# Mutations in a nanobody against an archaeal thioredoxin

The starting design was a 116-residue nanobody, modelled with its CDR1 and CDR2 loops against an archaeal thioredoxin.

Target sequence: MSRPVLTDFFATWCGPCKMQTPILEELKEKLGEQVEIRKVDVDQNMEAAMKYGIRVVPTLIIEKDGEVKEKLEGVTRADALEQLLKPLIEEE

Starting nanobody: QVQLQESGGGLVQPGGSLRLSCAASGDVDSIQAVGWYRQSPGKQRELVATISVLGFLYHVYSVKGRFTISRENAKNAWYLQMNSLKPEDTGVYYCHATFYDGGDSWGQGTQVTVSS

Residues are numbered sequentially along each chain, not by an antibody scheme. The structures and outcomes described here were all computed, and none was measured.

The nanobody's Gln32, Ala33, Thr50 and Ser52 gathered around the target's Trp13. CDR2 supplied the rest of the interface: Leu54 lay against the target's Asp43 and Met46, Phe56 filled a largely hydrophobic pocket, Leu57 paired with the target's backbone, and Tyr58 met the target's Pro16. Each variant carried one mutation and was compared with the template, the best design up to that point.

## F56V

The first mutation replaced the nanobody's Phe56, which touched the target's Trp13, Val42, Met46, Ala49, Ile54 and Arg55, with valine. The result was a predicted loss, and the variant could not be placed reliably on the target. Valine is hydrophobic but probably too short to span the pocket as the ring did.

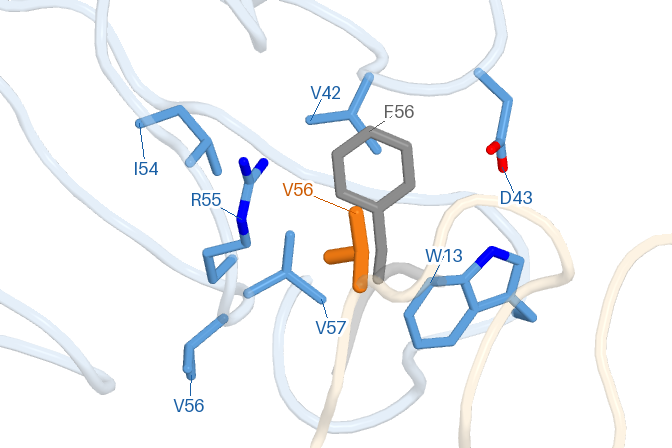
F56V, with the old side chain in gray, the new one in orange, and target residues including Trp13, Val42 and Ile54 in blue. Dashes in these pictures mark polar contacts in a single prediction; only those that persist from model to model count as bonds in the text.

## A33F

Ala33 in CDR1, whose methyl group rested on the target's Trp13, became phenylalanine. This variant came out far behind in the prediction and had no dependable binding geometry. Aromatic rings can stack well, but a spot where alanine already reached the tryptophan likely had no room for one.

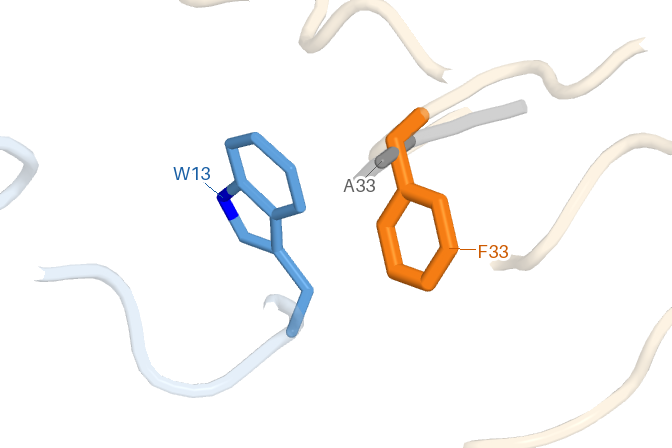
A33F beside the target's Trp13.

## L57A

The nanobody's Leu57 formed backbone hydrogen bonds with the target's Arg55 and Val57 and leaned on the target's Val56. Trimming it to alanine was predicted to destabilize the complex severely, and the pose became uncertain. Alanine can make the same backbone bonds, so the leucine side chain presumably helped by covering them or supporting the loop.

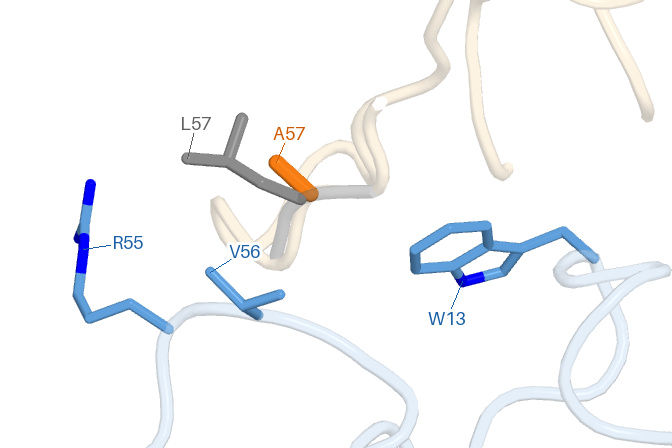
L57A with the target's Trp13, Arg55 and Val56.

## G55K

Gly55 in CDR2 only grazed the target's Arg55. With lysine in its place, the variant was inferior by the score. The contact stayed marginal and so does not explain the loss. Lysine may have been repelled by the arginine, or the turn may have needed glycine's backbone freedom.

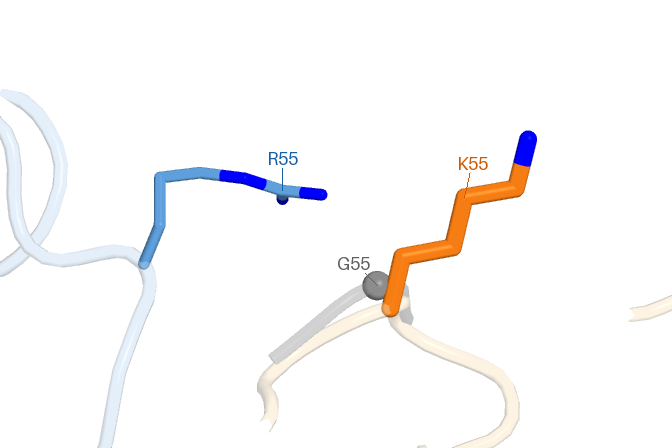
G55K near the target's Arg55.

## T98E

Thr98 in CDR3, just within reach of the target's Trp13, was changed to glutamate. The prediction was essentially unchanged, and the starting design remained the template. The longer side chain did lie against the tryptophan, but the cost of bringing a charge beside the ring may have cancelled that benefit.

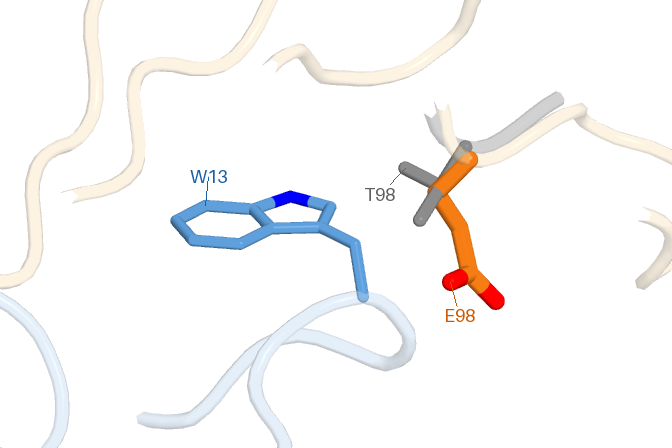
T98E beside the target's Trp13.

## L54N

The nanobody's Leu54, which lay against the target's Asp43 and Met46, was replaced by the similarly sized but polar asparagine. This gave a predicted gain, and the variant became the template.

Asn54 kept the contact with Met46 and formed a hydrogen bond to Asp43. The nanobody's Gln32, previously bonded to Asp43, now bonded to the target's Thr12. An amide probably suited this spot because it could satisfy a carboxylate that leucine merely covered.

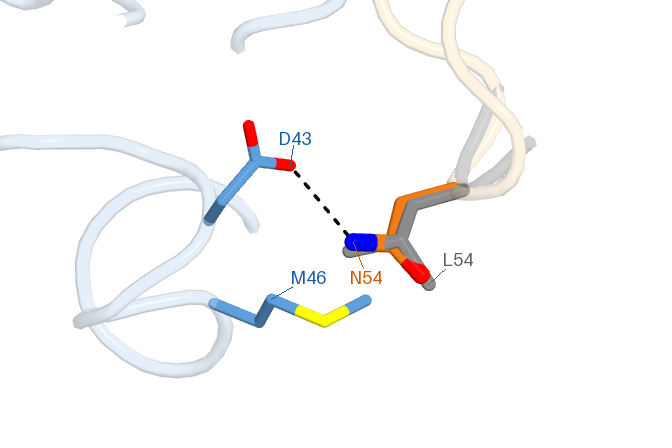
L54N with the target's Asp43 and Met46.

## Q32K

In the L54N template, the nanobody's Gln32 was hydrogen-bonded to the target's Thr12 and lay along Trp13. Substituting lysine was predicted to destabilize the complex. Both contacts survived, leaving the cause unclear. Although the target's Asp43 was nearby, no salt bridge appeared to repay the added charge.

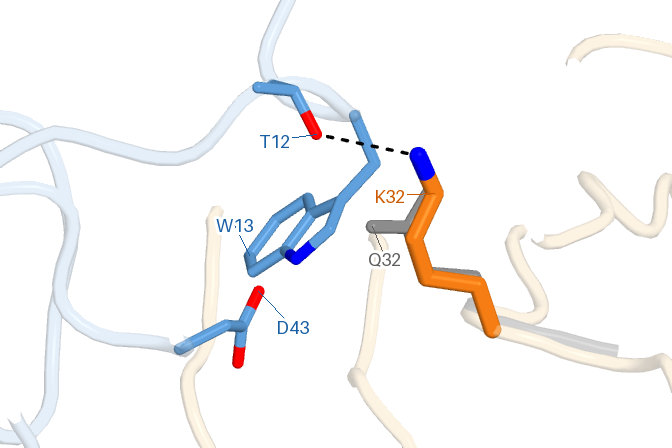
Q32K with the target's Thr12, Trp13 and Asp43.

## L57D

The nanobody's Leu57, the backbone partner of the target's Arg55 and Val57, was next changed to aspartate. The predicted loss was large, and no trustworthy pose emerged. Like alanine, aspartate lacks leucine's hydrophobic bulk. It also tends to disfavor an extended backbone, which may have undermined the pairing.

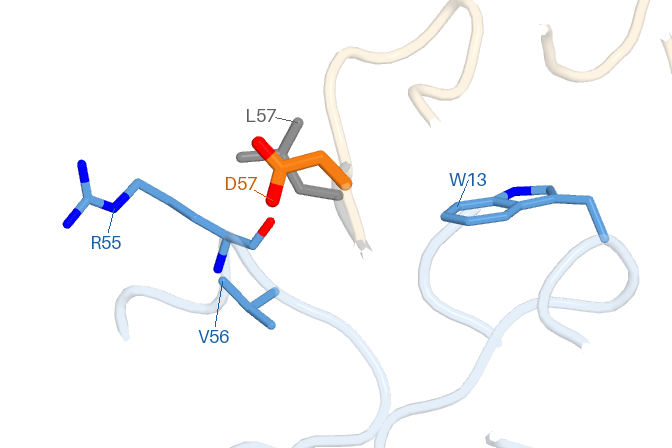
L57D with the target's Trp13, Arg55 and Val56.

## F56I

Isoleucine took the place of the nanobody's Phe56 in the pocket running from the target's Trp13 to Met46 and Ala49. The variant came out behind in the prediction.

Ile56 still touched the target's Trp13, Val42 and Arg55 and picked up Val57, while the nanobody's Thr98 settled against Trp13. Contact with the target's Met46, Ala49 and Ile54 was lost, however, suggesting that the branched side chain left that part of the pocket empty.

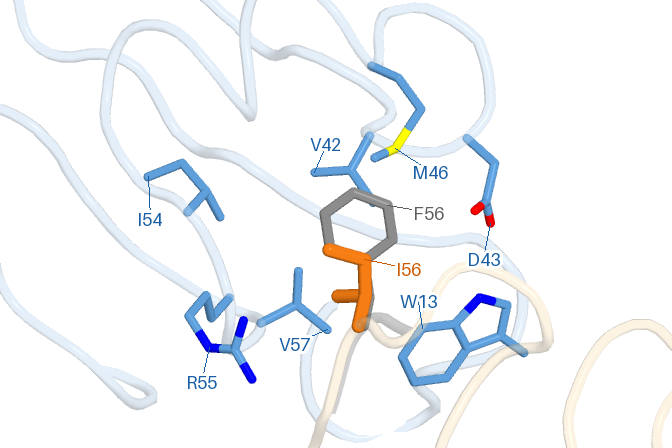
F56I among target residues including Trp13, Val42, Met46 and Ile54.

## F56M

The same pocket-filling Phe56 was changed to methionine, a longer and more flexible residue than isoleucine. This variant was far inferior by the score, and its placement on the target was unreliable. Length and hydrophobicity were apparently not enough without the broad, rigid face of a ring.

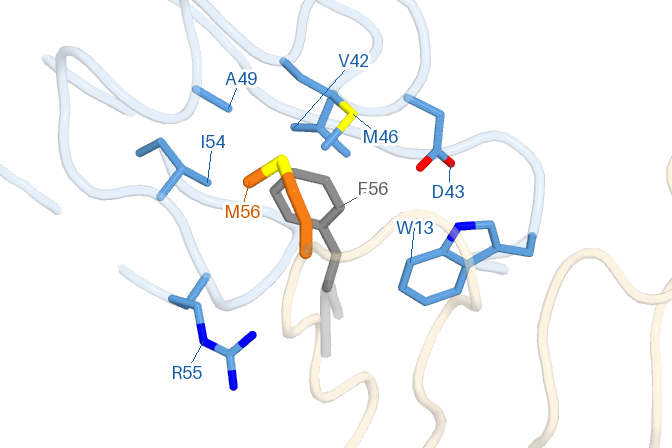
F56M laid onto the template's pose, with target residues including Trp13, Met46 and Ala49.

## F56K

Lysine was then tried in place of the nanobody's Phe56, among the target's Val42, Met46 and Ile54. It was predicted to destabilize the complex strongly and yielded no convincing pose. Besides removing the ring, it would have put a positive charge in a mostly nonpolar pocket bordered by the target's Arg55.

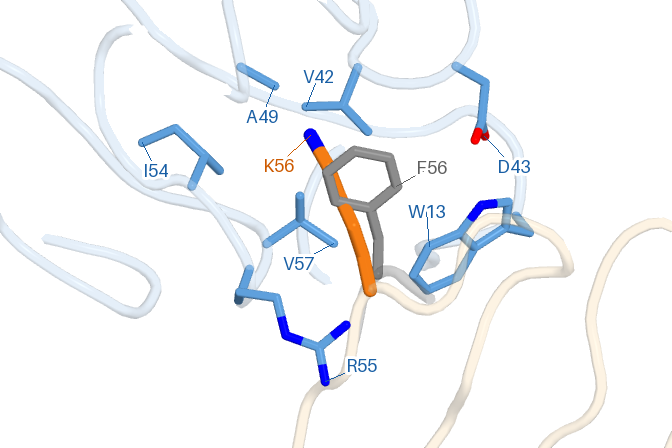
F56K laid onto the template's pose, with target residues including Val42, Ile54 and Arg55.

## F56V with Asn54 present

Valine replaced the nanobody's Phe56 again, now in the L54N template, where the ring still made its original pocket contacts. The outcome was a large predicted loss.

This time the complex could be modelled. The valine touched the target's Trp13, Val42, Val56 and Val57 but none of Met46, Ala49, Ile54 or Arg55. The nanobody's Gln32 regained its bond to the target's Asp43, and Thr98 moved against Trp13, but these contacts evidently did not make up for an underfilled pocket.

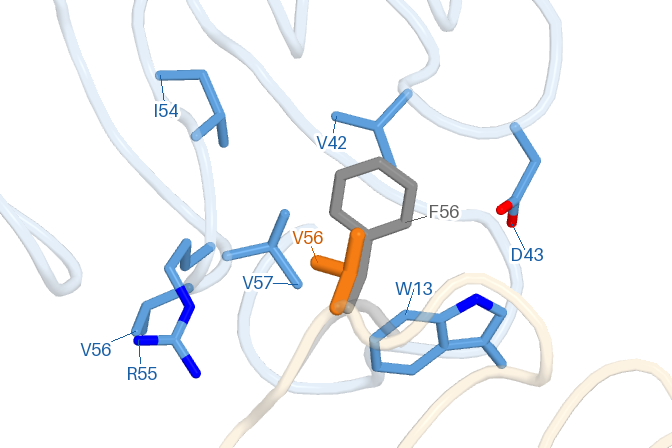
F56V in the L54N template, with target residues including Trp13, Val42, Val56 and Val57.

## T98I

The nanobody's Thr98, still only brushing the target's Trp13, became isoleucine. The variant came out ahead in the prediction, and the template now carried both L54N and T98I.

Ile98 sat firmly against the tryptophan. Glutamate had also reached it without any benefit, so the gain likely depended on offering the ring a nonpolar surface. Isoleucine also retained threonine's branched shape, which suits an extended backbone.

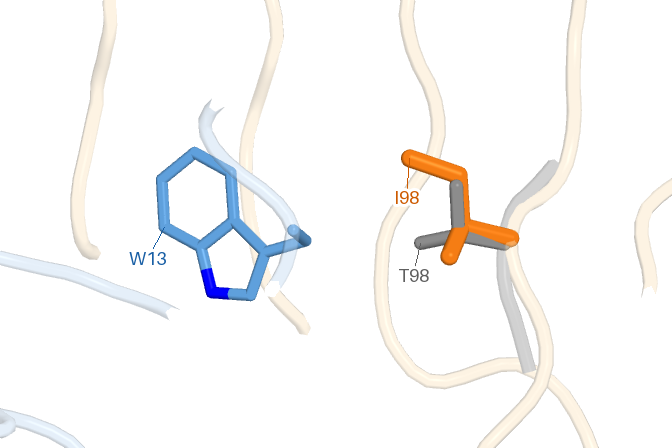
T98I beside the target's Trp13.

## Y58R

Tyr58 in CDR2, which rested on the target's Pro16, was replaced by arginine. The variant was much inferior by the score, with no well-defined pose. A long, charged side chain may have been hard to accommodate beside the nonpolar proline, though no reliable contacts were available to show this.

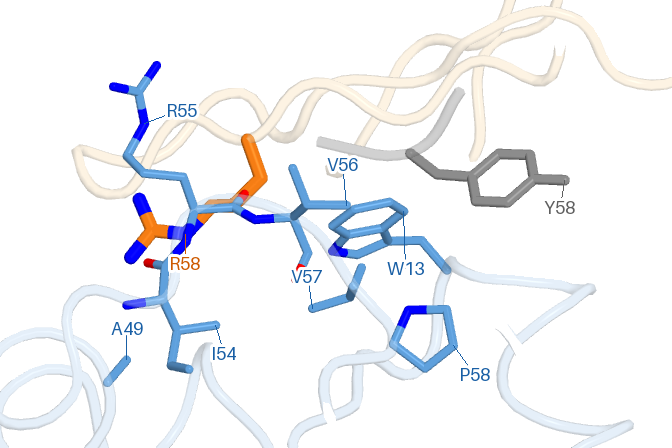
Y58R laid onto the template's pose, with target residues including Trp13, Arg55, Val57 and Pro58.

## Y58P

Proline was then substituted for the nanobody's Tyr58, again removing the ring from the target's Pro16. A large predicted loss followed, and the binding mode was left in doubt. Proline restricts the backbone and lacks an amide hydrogen, so it plausibly distorted the strand right beside the hydrogen bonds of the nanobody's Leu57.

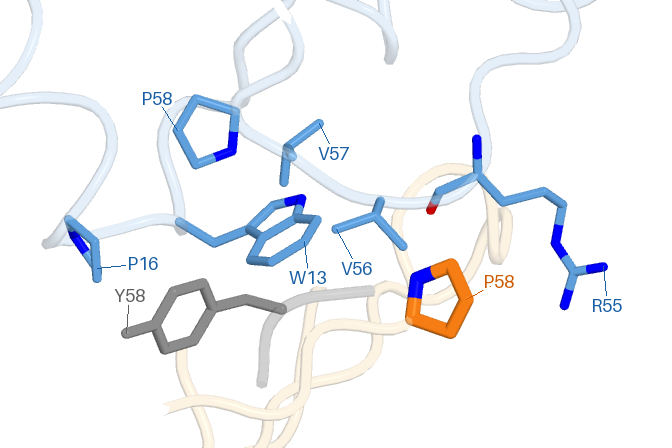
Y58P laid onto the template's pose, with target residues including Trp13, Pro16 and Val57.

## S52L

The nanobody's Ser52, one of the small residues against the target's Trp13, was enlarged to leucine. This variant fell far behind in the prediction and could not be positioned with confidence. As with A33F, crowding of the tryptophan was the likely cause, although losing the serine hydroxyl could also have unsettled CDR2.

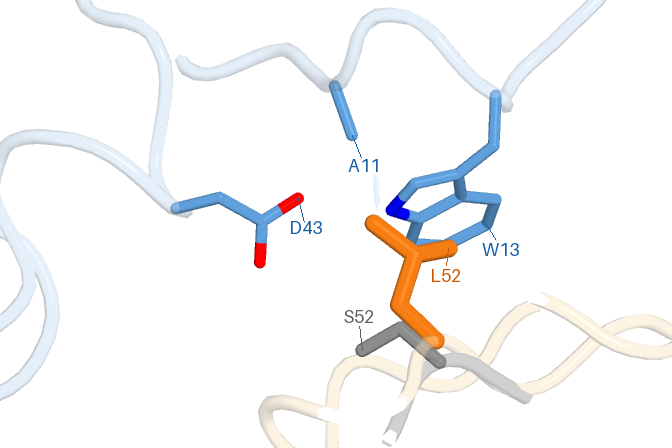
S52L laid onto the template's pose, with the target's Ala11, Trp13 and Asp43.

## Y58A

The nanobody's Tyr58, in contact with the target's Pro16, was cut back to alanine. The mutation was predicted to stabilize the complex and joined L54N and T98I in the template.

Ala58 made only light contact with the target's Trp13, Cys14, Pro16 and Val57, which by itself hardly explains a gain. A small residue may have let the surfaces settle together without arginine's charge and bulk or proline's backbone constraint. The two earlier losses here therefore did not mean that tyrosine was needed.

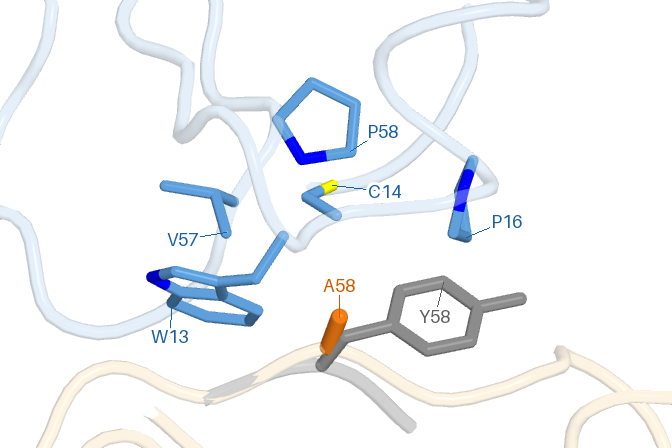
Y58A with the target's Trp13, Cys14, Pro16, Val57 and Pro58.

## L57F

In this template, the nanobody's Leu57 kept its backbone bonds to the target's Arg55 and Val57 but no longer pressed on the target's Val56. Replacing it with phenylalanine gave a predicted loss.

The backbone bonds persisted, the ring lay against the target's Arg55 and Val56, and the nanobody's Ala58 sat more closely against the target's Val57. These added contacts do not account for a loss. Together with the alanine and aspartate variants, the result suggested that this position preferred a medium-sized hydrophobic residue.

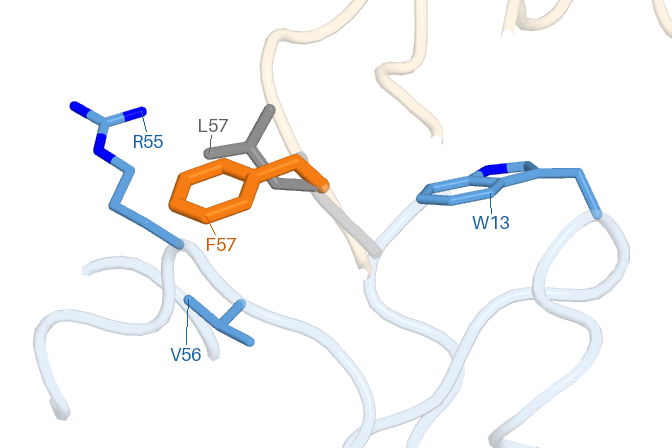
L57F with the target's Trp13, Arg55 and Val56.

## The resulting design

The best design combined L54N, Y58A and T98I. It came out far ahead of the starting design in the prediction, and its interface was modelled with confidence.

Final nanobody: QVQLQESGGGLVQPGGSLRLSCAASGDVDSIQAVGWYRQSPGKQRELVATISVNGFLAHVYSVKGRFTISRENAKNAWYLQMNSLKPEDTGVYYCHAIFYDGGDSWGQGTQVTVSS

The nanobody's Gln32, Ala33, Thr50, Ser52 and Ile98 surrounded the target's Trp13, while Asn54, Phe56 and Leu57 anchored CDR2. Leu47, a framework residue, now lay against the target's Pro16.

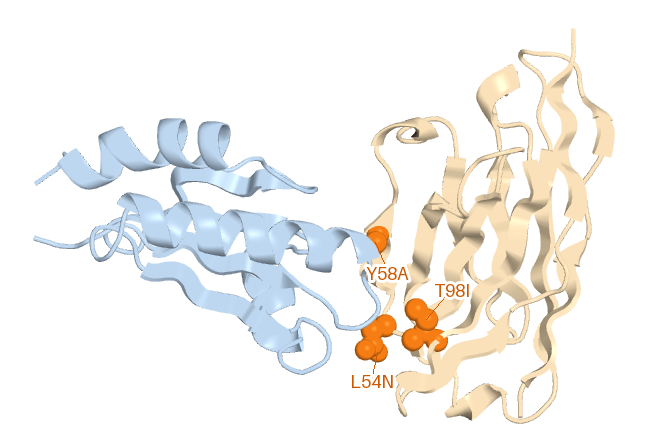
The final complex, with the target in pale blue, the nanobody in pale orange, and the side chains that differ from the start as orange spheres.

## What this target wants from a binder

The predictions favored a close fit around the target's Trp13, with small residues at nanobody positions 33 and 52 and a nonpolar one, isoleucine, at 98. In the pocket formed by the target's Trp13, Val42, Met46, Ala49, Ile54 and Arg55, they favored phenylalanine at nanobody position 56 over every replacement tried, none of which was aromatic.

They also favored backbone pairing with the target's Arg55 and Val57 through a leucine at nanobody position 57, a hydrogen-bonding amide at 54 facing the target's Asp43, and a small residue at 58 near the target's Pro16.

On the nanobody, the predictions argued against bulk at 33 or 52, lysine at 32, 55 or 56, arginine or proline at 58, and shrinking, charging or enlarging Leu57. Added contacts alone were a poor guide, since predicted gains seemed to depend on matching each side chain's size and polarity to the surface it faced.